# Fitting a minibinder to a transthyretin-like protein

A tyrosine sits in a loop of our target, a transthyretin-like family protein from Trichostrongylidae, where it meets both a strand and a helix of a 67-residue minibinder. Elsewhere, a hydrophobic target strand pairs with the binder's second strand, backbone to backbone.

Target: MEKLPLLSALFIPVMTFRQQFIGVHGLLMCGKAPLKGTSVMLWNYNYMGLGHELSHNVTDRLGRFELQGNDSSLLPLNVRLKIRHHCEAAEPCIRKLTLPLPRKYIVRGRGVSKWFDAGRLDLATRYPGEVRSCGNSTVGI

Starting binder: MEELKEIIKKYDPDRVMLVQFKDGSGMAVLFFGASEEDIDKIIEKAKELGAIDYVVVKKEDVDEFLE

In silico complex, binder last:
Amino acid sequence: MEKLPLLSALFIPVMTFRQQFIGVHGLLMCGKAPLKGTSVMLWNYNYMGLGHELSHNVTDRLGRFELQGNDSSLLPLNVRLKIRHHCEAAEPCIRKLTLPLPRKYIVRGRGVSKWFDAGRLDLATRYPGEVRSCGNSTVGI
Amino acid sequence: MEELKEIIKKYDPDRVMLVQFKDGSGMAVLFFGASEEDIDKIIEKAKELGAIDYVVVKKEDVDEFLE
């Protein structure tokens, strides 16, 4: 029933996408102590809010980590760095931190060309939106 | 992507919708003064057609999505 007042929309099919790549490195500390063996992950969330893991790694004995991930999508990735750690959270508790990565470090092509430096992260600091989980229960904030 | 950039430049829409389908195909929808209600109708139609992801952006932001 609707005519031109629904306004003309031009529909353009798109058949191929180049892969998108992101790389991040950084250093995890708990105060002055490096966080060795700490789980770090890259996750992508689509624009409908669905997420999946791109990659994971653990920090080395000096608390350093490096991750890269890629995905095929027409839409730019929304990548999060997720960190699961025990700084000031002894087992069975764990703290979970999620940090968005700047989109300008996501590049289309054949690999990572711009590395995001997450810097030195002191996880004794409380970060907005972090989650603490103990045993079979999760405590927000 | 260069062809899509040229089309967007040629037609000069005020907003662009980018849609991703599961089979790896996609669609760009160029809007010319469309209301939010009309855009919402197009979004719902895209979901009916099997869209797994989409975004609607203003013209000034579209270049970030086509790089």
């Amino acid at each position: 029933m609707e005519k031109l007042p629904l306004l003309s929309a031009l529909f353009i099919p798109v058949m191929t996408f180049r892969q998108q790549f992101i790389g991040v490195h950084g250093l995890l500390m708990c105060g002055k102590a490096p966080l060795k063996g700490t789980s770090v992950m890259l996750w992508n969330y689509n624009y409908m809010g669905l997420g999946h893991e791109l990659s994971h790694n653990v920090t080395d004995r000096l608390g350093r980590f490096e991750l890269q991930g890629n995905d095929s999508s027409l839409l730019p990735l929304n990548v999060r760095l997720k960190i699961r750690h025990h700084c000031e959270a002894a087992e069975p508790c764990i703290r979970k931190l999620t940090l968005p990565l700047p989109r300008k470090y996501i590049v289309r092509g054949r690999g990572v060309s711009k590395w995001f430096d997450a810097g030195r992260l002191d996880l004794a600091t409380r970060y907005p939106g972090e989650v603490r989980s103990c045993g079979n229960s999760t405590v927000g904030i | 992507m260069e062809e899509l950039k040229e089309i967007i430049k040629k037609y000069d829409p005020d907003r662009v919708m980018l849609v991703q389908f599961k089979d790896g195909s996609g669609m760009a929808v160029l809007f010319f003064g469309a209301s939010e209600e009309d855009i919402d109708k197009i979004i719902e139609k895209a979901k009916e057609l099997g869209a797994i992801d989409y975004v609607v952006v203003k013209k000034e932001d579209v270049d970030e999505f086509l790089e």

Every structure and change in binding here is computed, not measured. Each mutant of the binder is made from, and compared with, the best design so far, called the template.

## The first strand and its surroundings

Binder Q20, in the first strand, rests against target F17 and hydrogen-bonds to the backbone of target L74. If Q20→D were built, would it beat the template?

Prediction: Most likely, yes, by a wide margin. D20 trades F17 for target S73 and L74 and hydrogen-bonds to the backbone of both L74 and L75. A short carboxylate probably suits this loop's backbone NH groups. Other contacts appear too, including binder I42 against target F11. This mutant becomes the template.

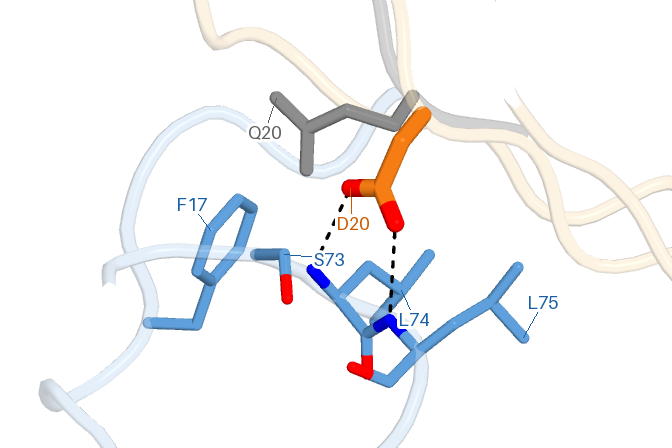
Q20→D beside target F17, S73, L74 and L75, with the old side chain gray, the new one orange and target residues blue. Dashes in these pictures mark polar contacts in a single prediction; the text counts only contacts that most of the models share.

Binder D20 now holds that loop, while D38, in the second helix, grazes target L7. How does D20→E with D38→E compare with the template?

Prediction: It probably underperforms badly. E20 keeps the hydrogen bond to target L74 but loses the one to L75, and E38 only brushes target L7 and S8. The extra length at position 20 is the likelier culprit.

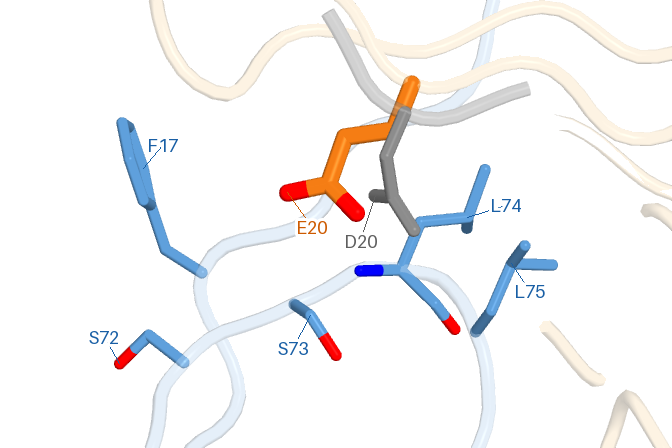
D20→E beside target F17 and S72 to L75.

Binder I52 hydrogen-bonds through its backbone to target N46. Does I52→T, together with D20→Y at the L74 loop, cost us any binding?

Prediction: Yes, a great deal. The mutant cannot be placed reliably on the target. Tyrosine may be too bulky for the loop, but the two effects cannot be separated.

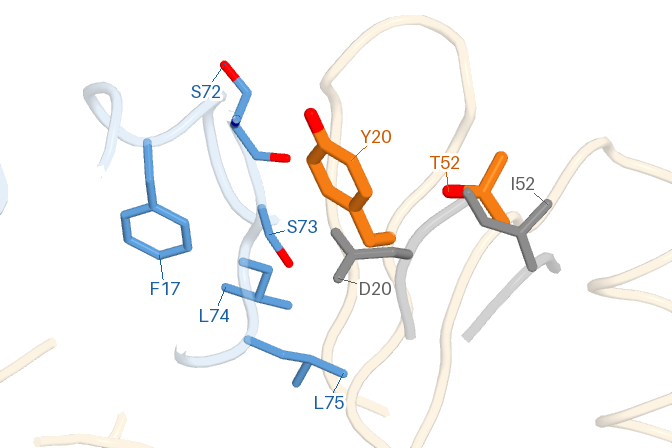
D20→Y and I52→T, with target F17 and S72 to L75.

## Along the paired strands and neighboring loops

Binder I7 leans on target I12, and binder G26 pairs with the backbone of target V14. Is I7→N with G26→I likely to be harmful?

Prediction: Yes, likely very harmful. No dependable complex emerges. Asparagine may spoil a hydrophobic contact, or isoleucine may crowd the strand pairing where glycine took little room.

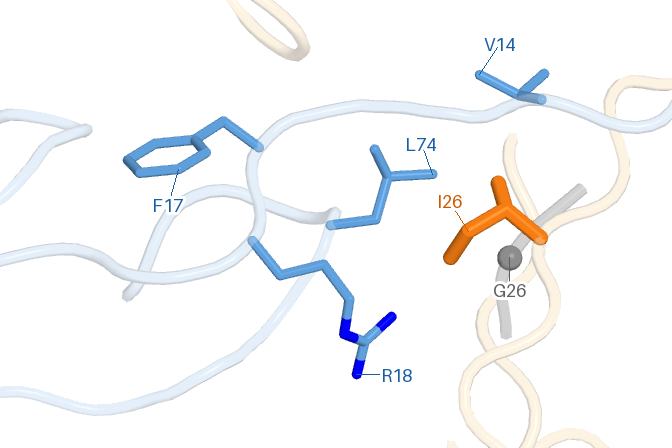
G26→I beside target V14, F17, R18 and L74.

Binder S25 touches target M15, while F65, in the third helix, lies against target Y47 and P76. After S25→V and F65→T, does binding go down?

Prediction: Yes, it goes down. V25 only skims target V14 and F17, and T65 keeps P76 but misses Y47. Lost aromatic packing is a plausible cause, though S25→V may contribute.

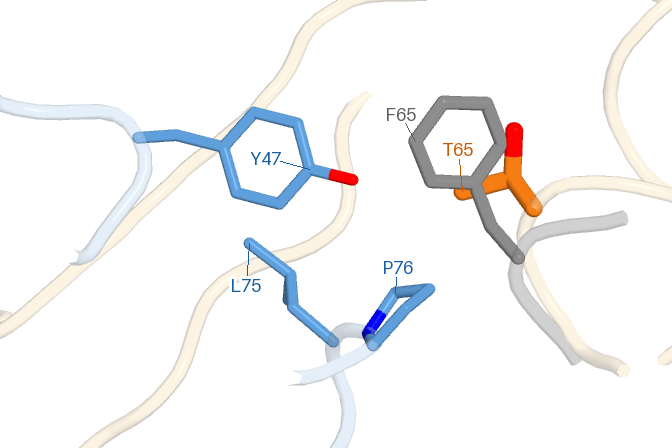
F65→T beside target Y47, L75 and P76.

Binder D20 hydrogen-bonds to the backbone of target L74 and L75. Would D20→E alone beat the template?

Prediction: Probably not; it would fall far short. E20 still touches target S73 and L74, but the L75 bond is gone. The charge is unchanged, so the extra methylene apparently misplaces the carboxylate.

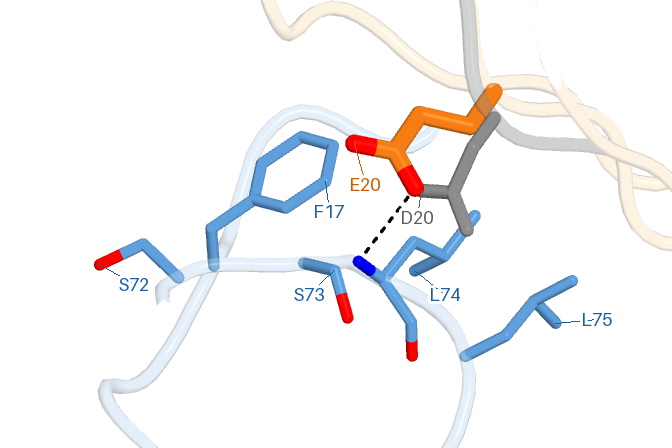
D20→E beside target F17 and S72 to L75.

How does the binder fare with D20→L at the target's L74 loop, plus F65→M where it meets target Y47 and P76?

Prediction: It probably falls well below the template. There is no trustworthy bound structure to inspect. Leucine's side chain cannot hydrogen-bond and methionine has no ring, and either loss could matter.

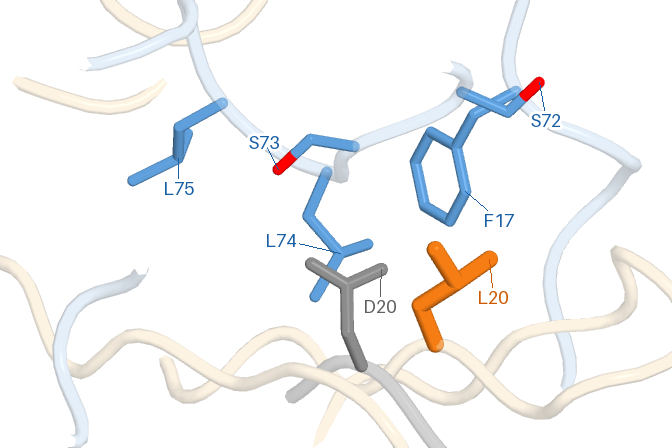
D20→L beside target F17 and S72 to L75.

## The helices and the sheet

Binder K47, in the second helix, and D61, in the third, make no lasting contact with the target. Does K47→L with D61→N cost us anything?

Prediction: No, it gains binding. Binder L47 settles against target M48, a natural hydrophobic partner, while N61 stays out of contact. Binder M1 reaches target V14 and T16, and D20 forms a salt bridge with target R18 while giving up S73 and the L75 bond. The leucine is an appealing explanation, but neither mutation is tested alone. Both enter the template.

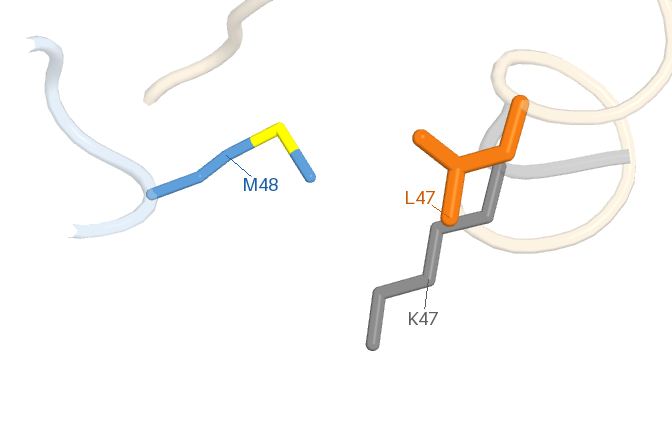
K47→L beside target M48.

Binder D20 now engages target R18 and L74, and binder V29 sits against target F11. Is D20→K with V29→R likely to hurt?

Prediction: Yes, likely severely. The binder shifts, with K20 turning to target F17 and S72 and R29 stretching along target S8 to F11. These new contacts apparently cannot offset losing the salt bridge and putting a charge on a hydrophobic strand.

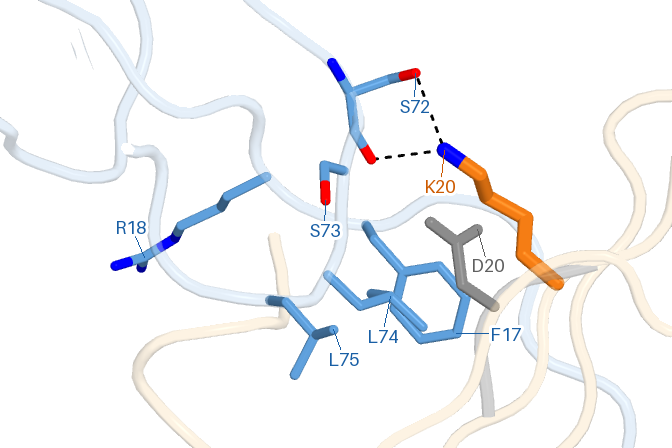
D20→K beside target F17, R18 and S72 to L75.

Binder D53, in the third strand, nestles among target N46, Y47 and L75 and hydrogen-bonds to the backbone of Y47 and M48. Does binding drop after D53→S?

Prediction: Yes, steeply. S53 retains N46 and the Y47 bond, but loses the M48 bond and the packing against Y47 and L75. Serine is probably too small to span both target loops.

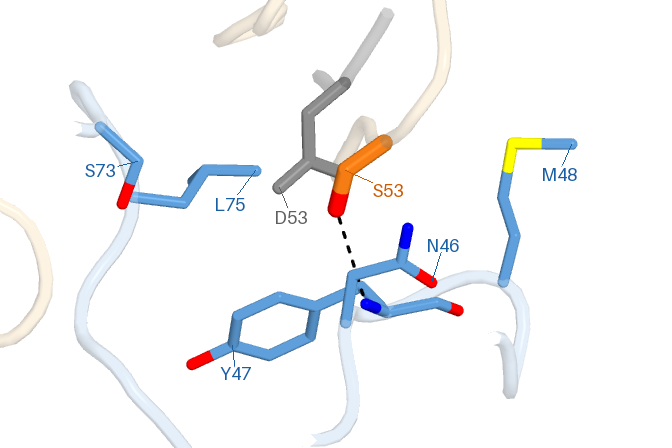
D53→S beside target N46, Y47, M48, S73 and L75.

## Around the target's N-terminal strand

Binder D38 makes only glancing contact with target L6 in this template. Would a D38→V mutant bind better?

Prediction: Probably not; it would fall short. V38 has no persistent target contact, so local contacts explain little, though valine is a poor helix former. Farther off, binder D20 loses target R18, and binder M1 loses target V14 and T16. The same happens with D53→S, so this rearrangement is not specific to position 38.

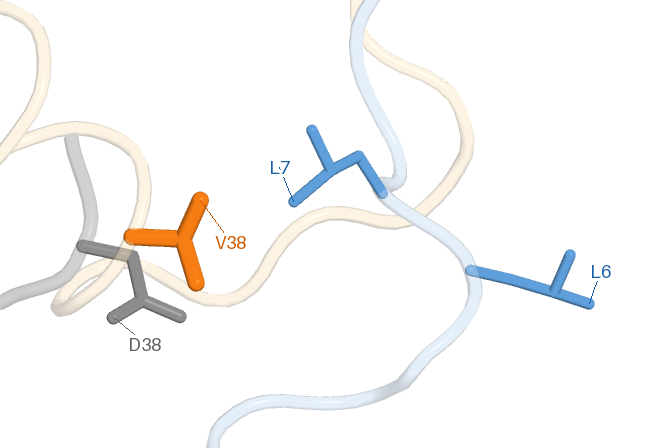
D38→V beside target L6 and L7.

Binder I7 presses on target I12 from the first helix. How does I7→L measure up?

Prediction: It probably underperforms the template. Leucine still touches I12, and the same distant rearrangement recurs. Side-chain shape may matter, but the contacts give no clear reason.

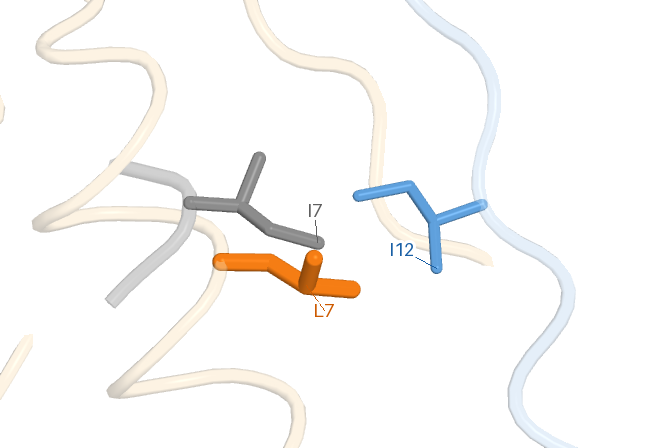
I7→L beside target I12.

Binder I7 and L30 both touch target I12, and L30 also meets target L10 through backbone and side chain. Does I7→W with L30→F cost any binding?

Prediction: Yes, binding is lost. Both aromatics keep their predecessors' partners, while binder M1 and D20 rearrange as before. Larger rings may simply fit this patch less comfortably.

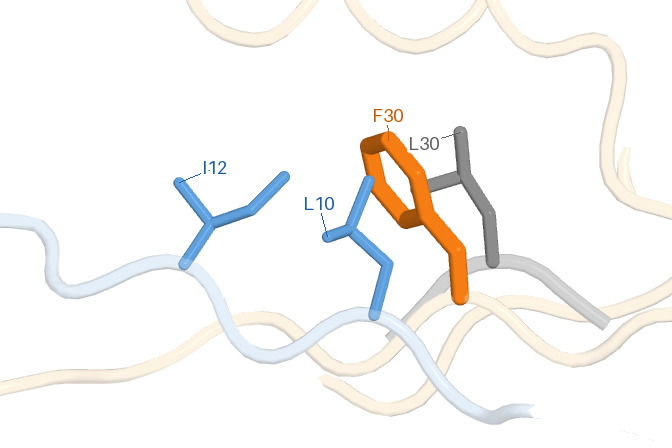
L30→F beside target L10 and I12.

## The strands and the binder's C-terminus

Binder D20 pairs with target R18 and bonds to L74, while the binder's terminal E67 grazes target R108. Is D20→Q with E67→Q likely to be harmful?

Prediction: Yes, likely very harmful. The bound arrangement becomes uncertain. Restoring glutamine at position 20 reverses a large predicted gain, making it the stronger suspect.

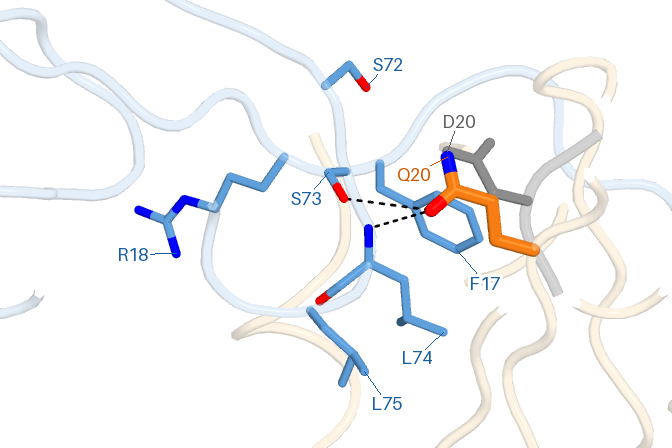
D20→Q beside target F17, R18 and S72 to L75.

Binder F32 lies against target S8 and pairs with its backbone. After F32→S, plus D20→E next to target R18 and L74, does binding fall?

Prediction: Yes, sharply. S32 keeps the backbone bond but loses the packing. E20 touches target S73 and L74 without the salt bridge. Glutamate alone was very costly in the earlier template, so it may explain much of this.

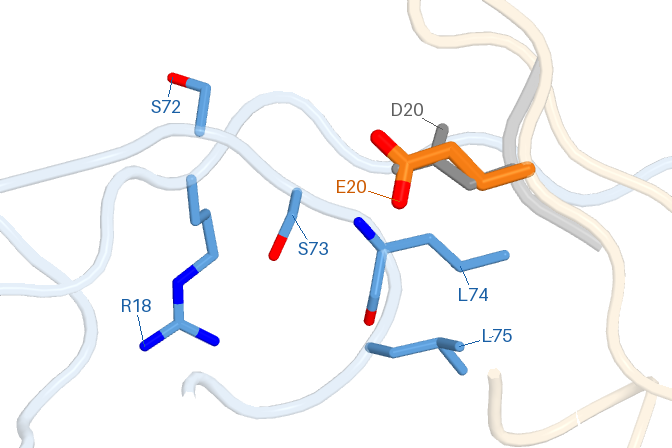
D20→E beside target R18 and S72 to L75.

Binder V19 and E67 lightly brush target L74 and R108, respectively. Would V19→I with E67→D beat the template?

Prediction: Probably not; it would fall short. Both faint contacts persist and offer no explanation. The effect may be indirect, since binder M27 loses target I12 and binder M1 loses target V14 and T16.

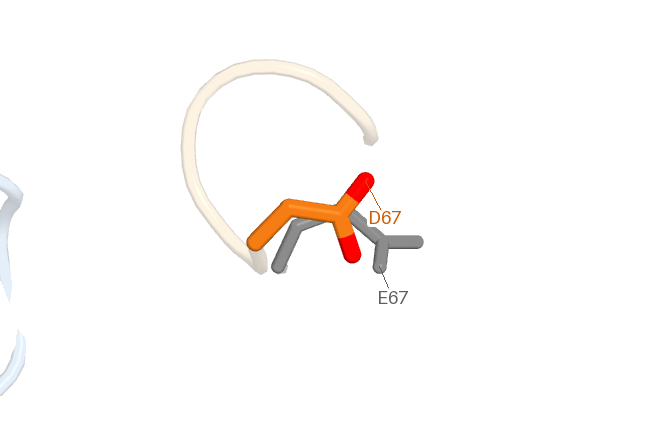
E67→D, with no target residue near enough to draw.

Binder A28 pairs with the backbone of target I12, and binder L47 rests on target M48. How does A28→L with L47→I compare?

Prediction: It probably does far worse than the template. L28 keeps the pairing and adds packing against I12, but I47 lets go of M48. Crowding at the strand or the missing methionine contact could be responsible.

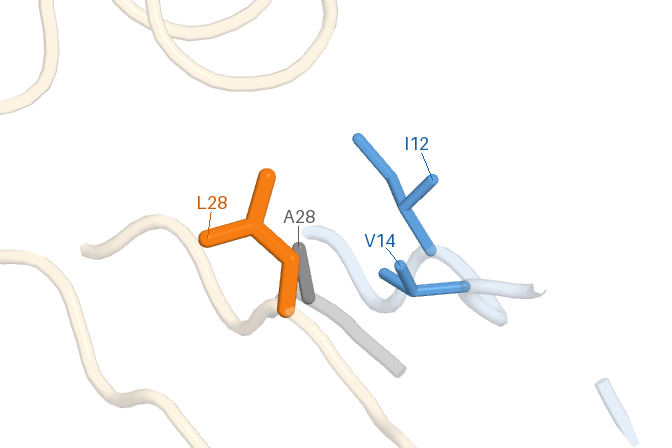
A28→L beside target I12 and V14.

## The whole interface

The best design carries Q20→D, K47→L and D61→N. It is predicted to bind far better than the starting binder, with a confidently modelled interface.

Final binder: MEELKEIIKKYDPDRVMLVDFKDGSGMAVLFFGASEEDIDKIIEKALELGAIDYVVVKKENVDEFLE

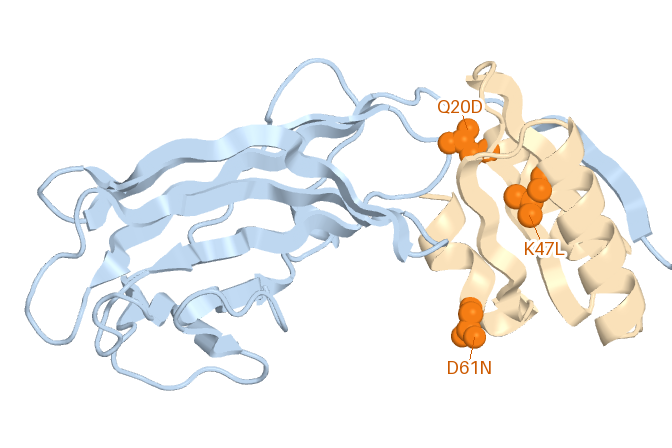
The final complex, with the target pale blue, the binder pale orange and side chains that differ from the start as orange spheres.

The predictions favor a binder that pairs with the target's S8 to V14 stretch through the backbones of G26, A28, L30 and F32. Hydrophobic binder side chains, including L4, I7, M27, V29 and L30, cover target L10 to P13. Isoleucine is preferred to leucine at binder position 7. Mutants with more bulk at 26, 28 or 30, or a charge at 29, fare worse, although each also carries another mutation.

At the target's loops, the predictions favor short acidic side chains: binder D20 beside target R18 and L74, and binder D53 against the backbone of target Y47 and M48. Avoid lengthening the first, even to glutamate, or trimming the second to serine. With less certainty, because the evidence comes from double mutants, they also favor leucine at binder position 47 against target M48, and an aromatic ring at binder position 65 against target Y47 and P76.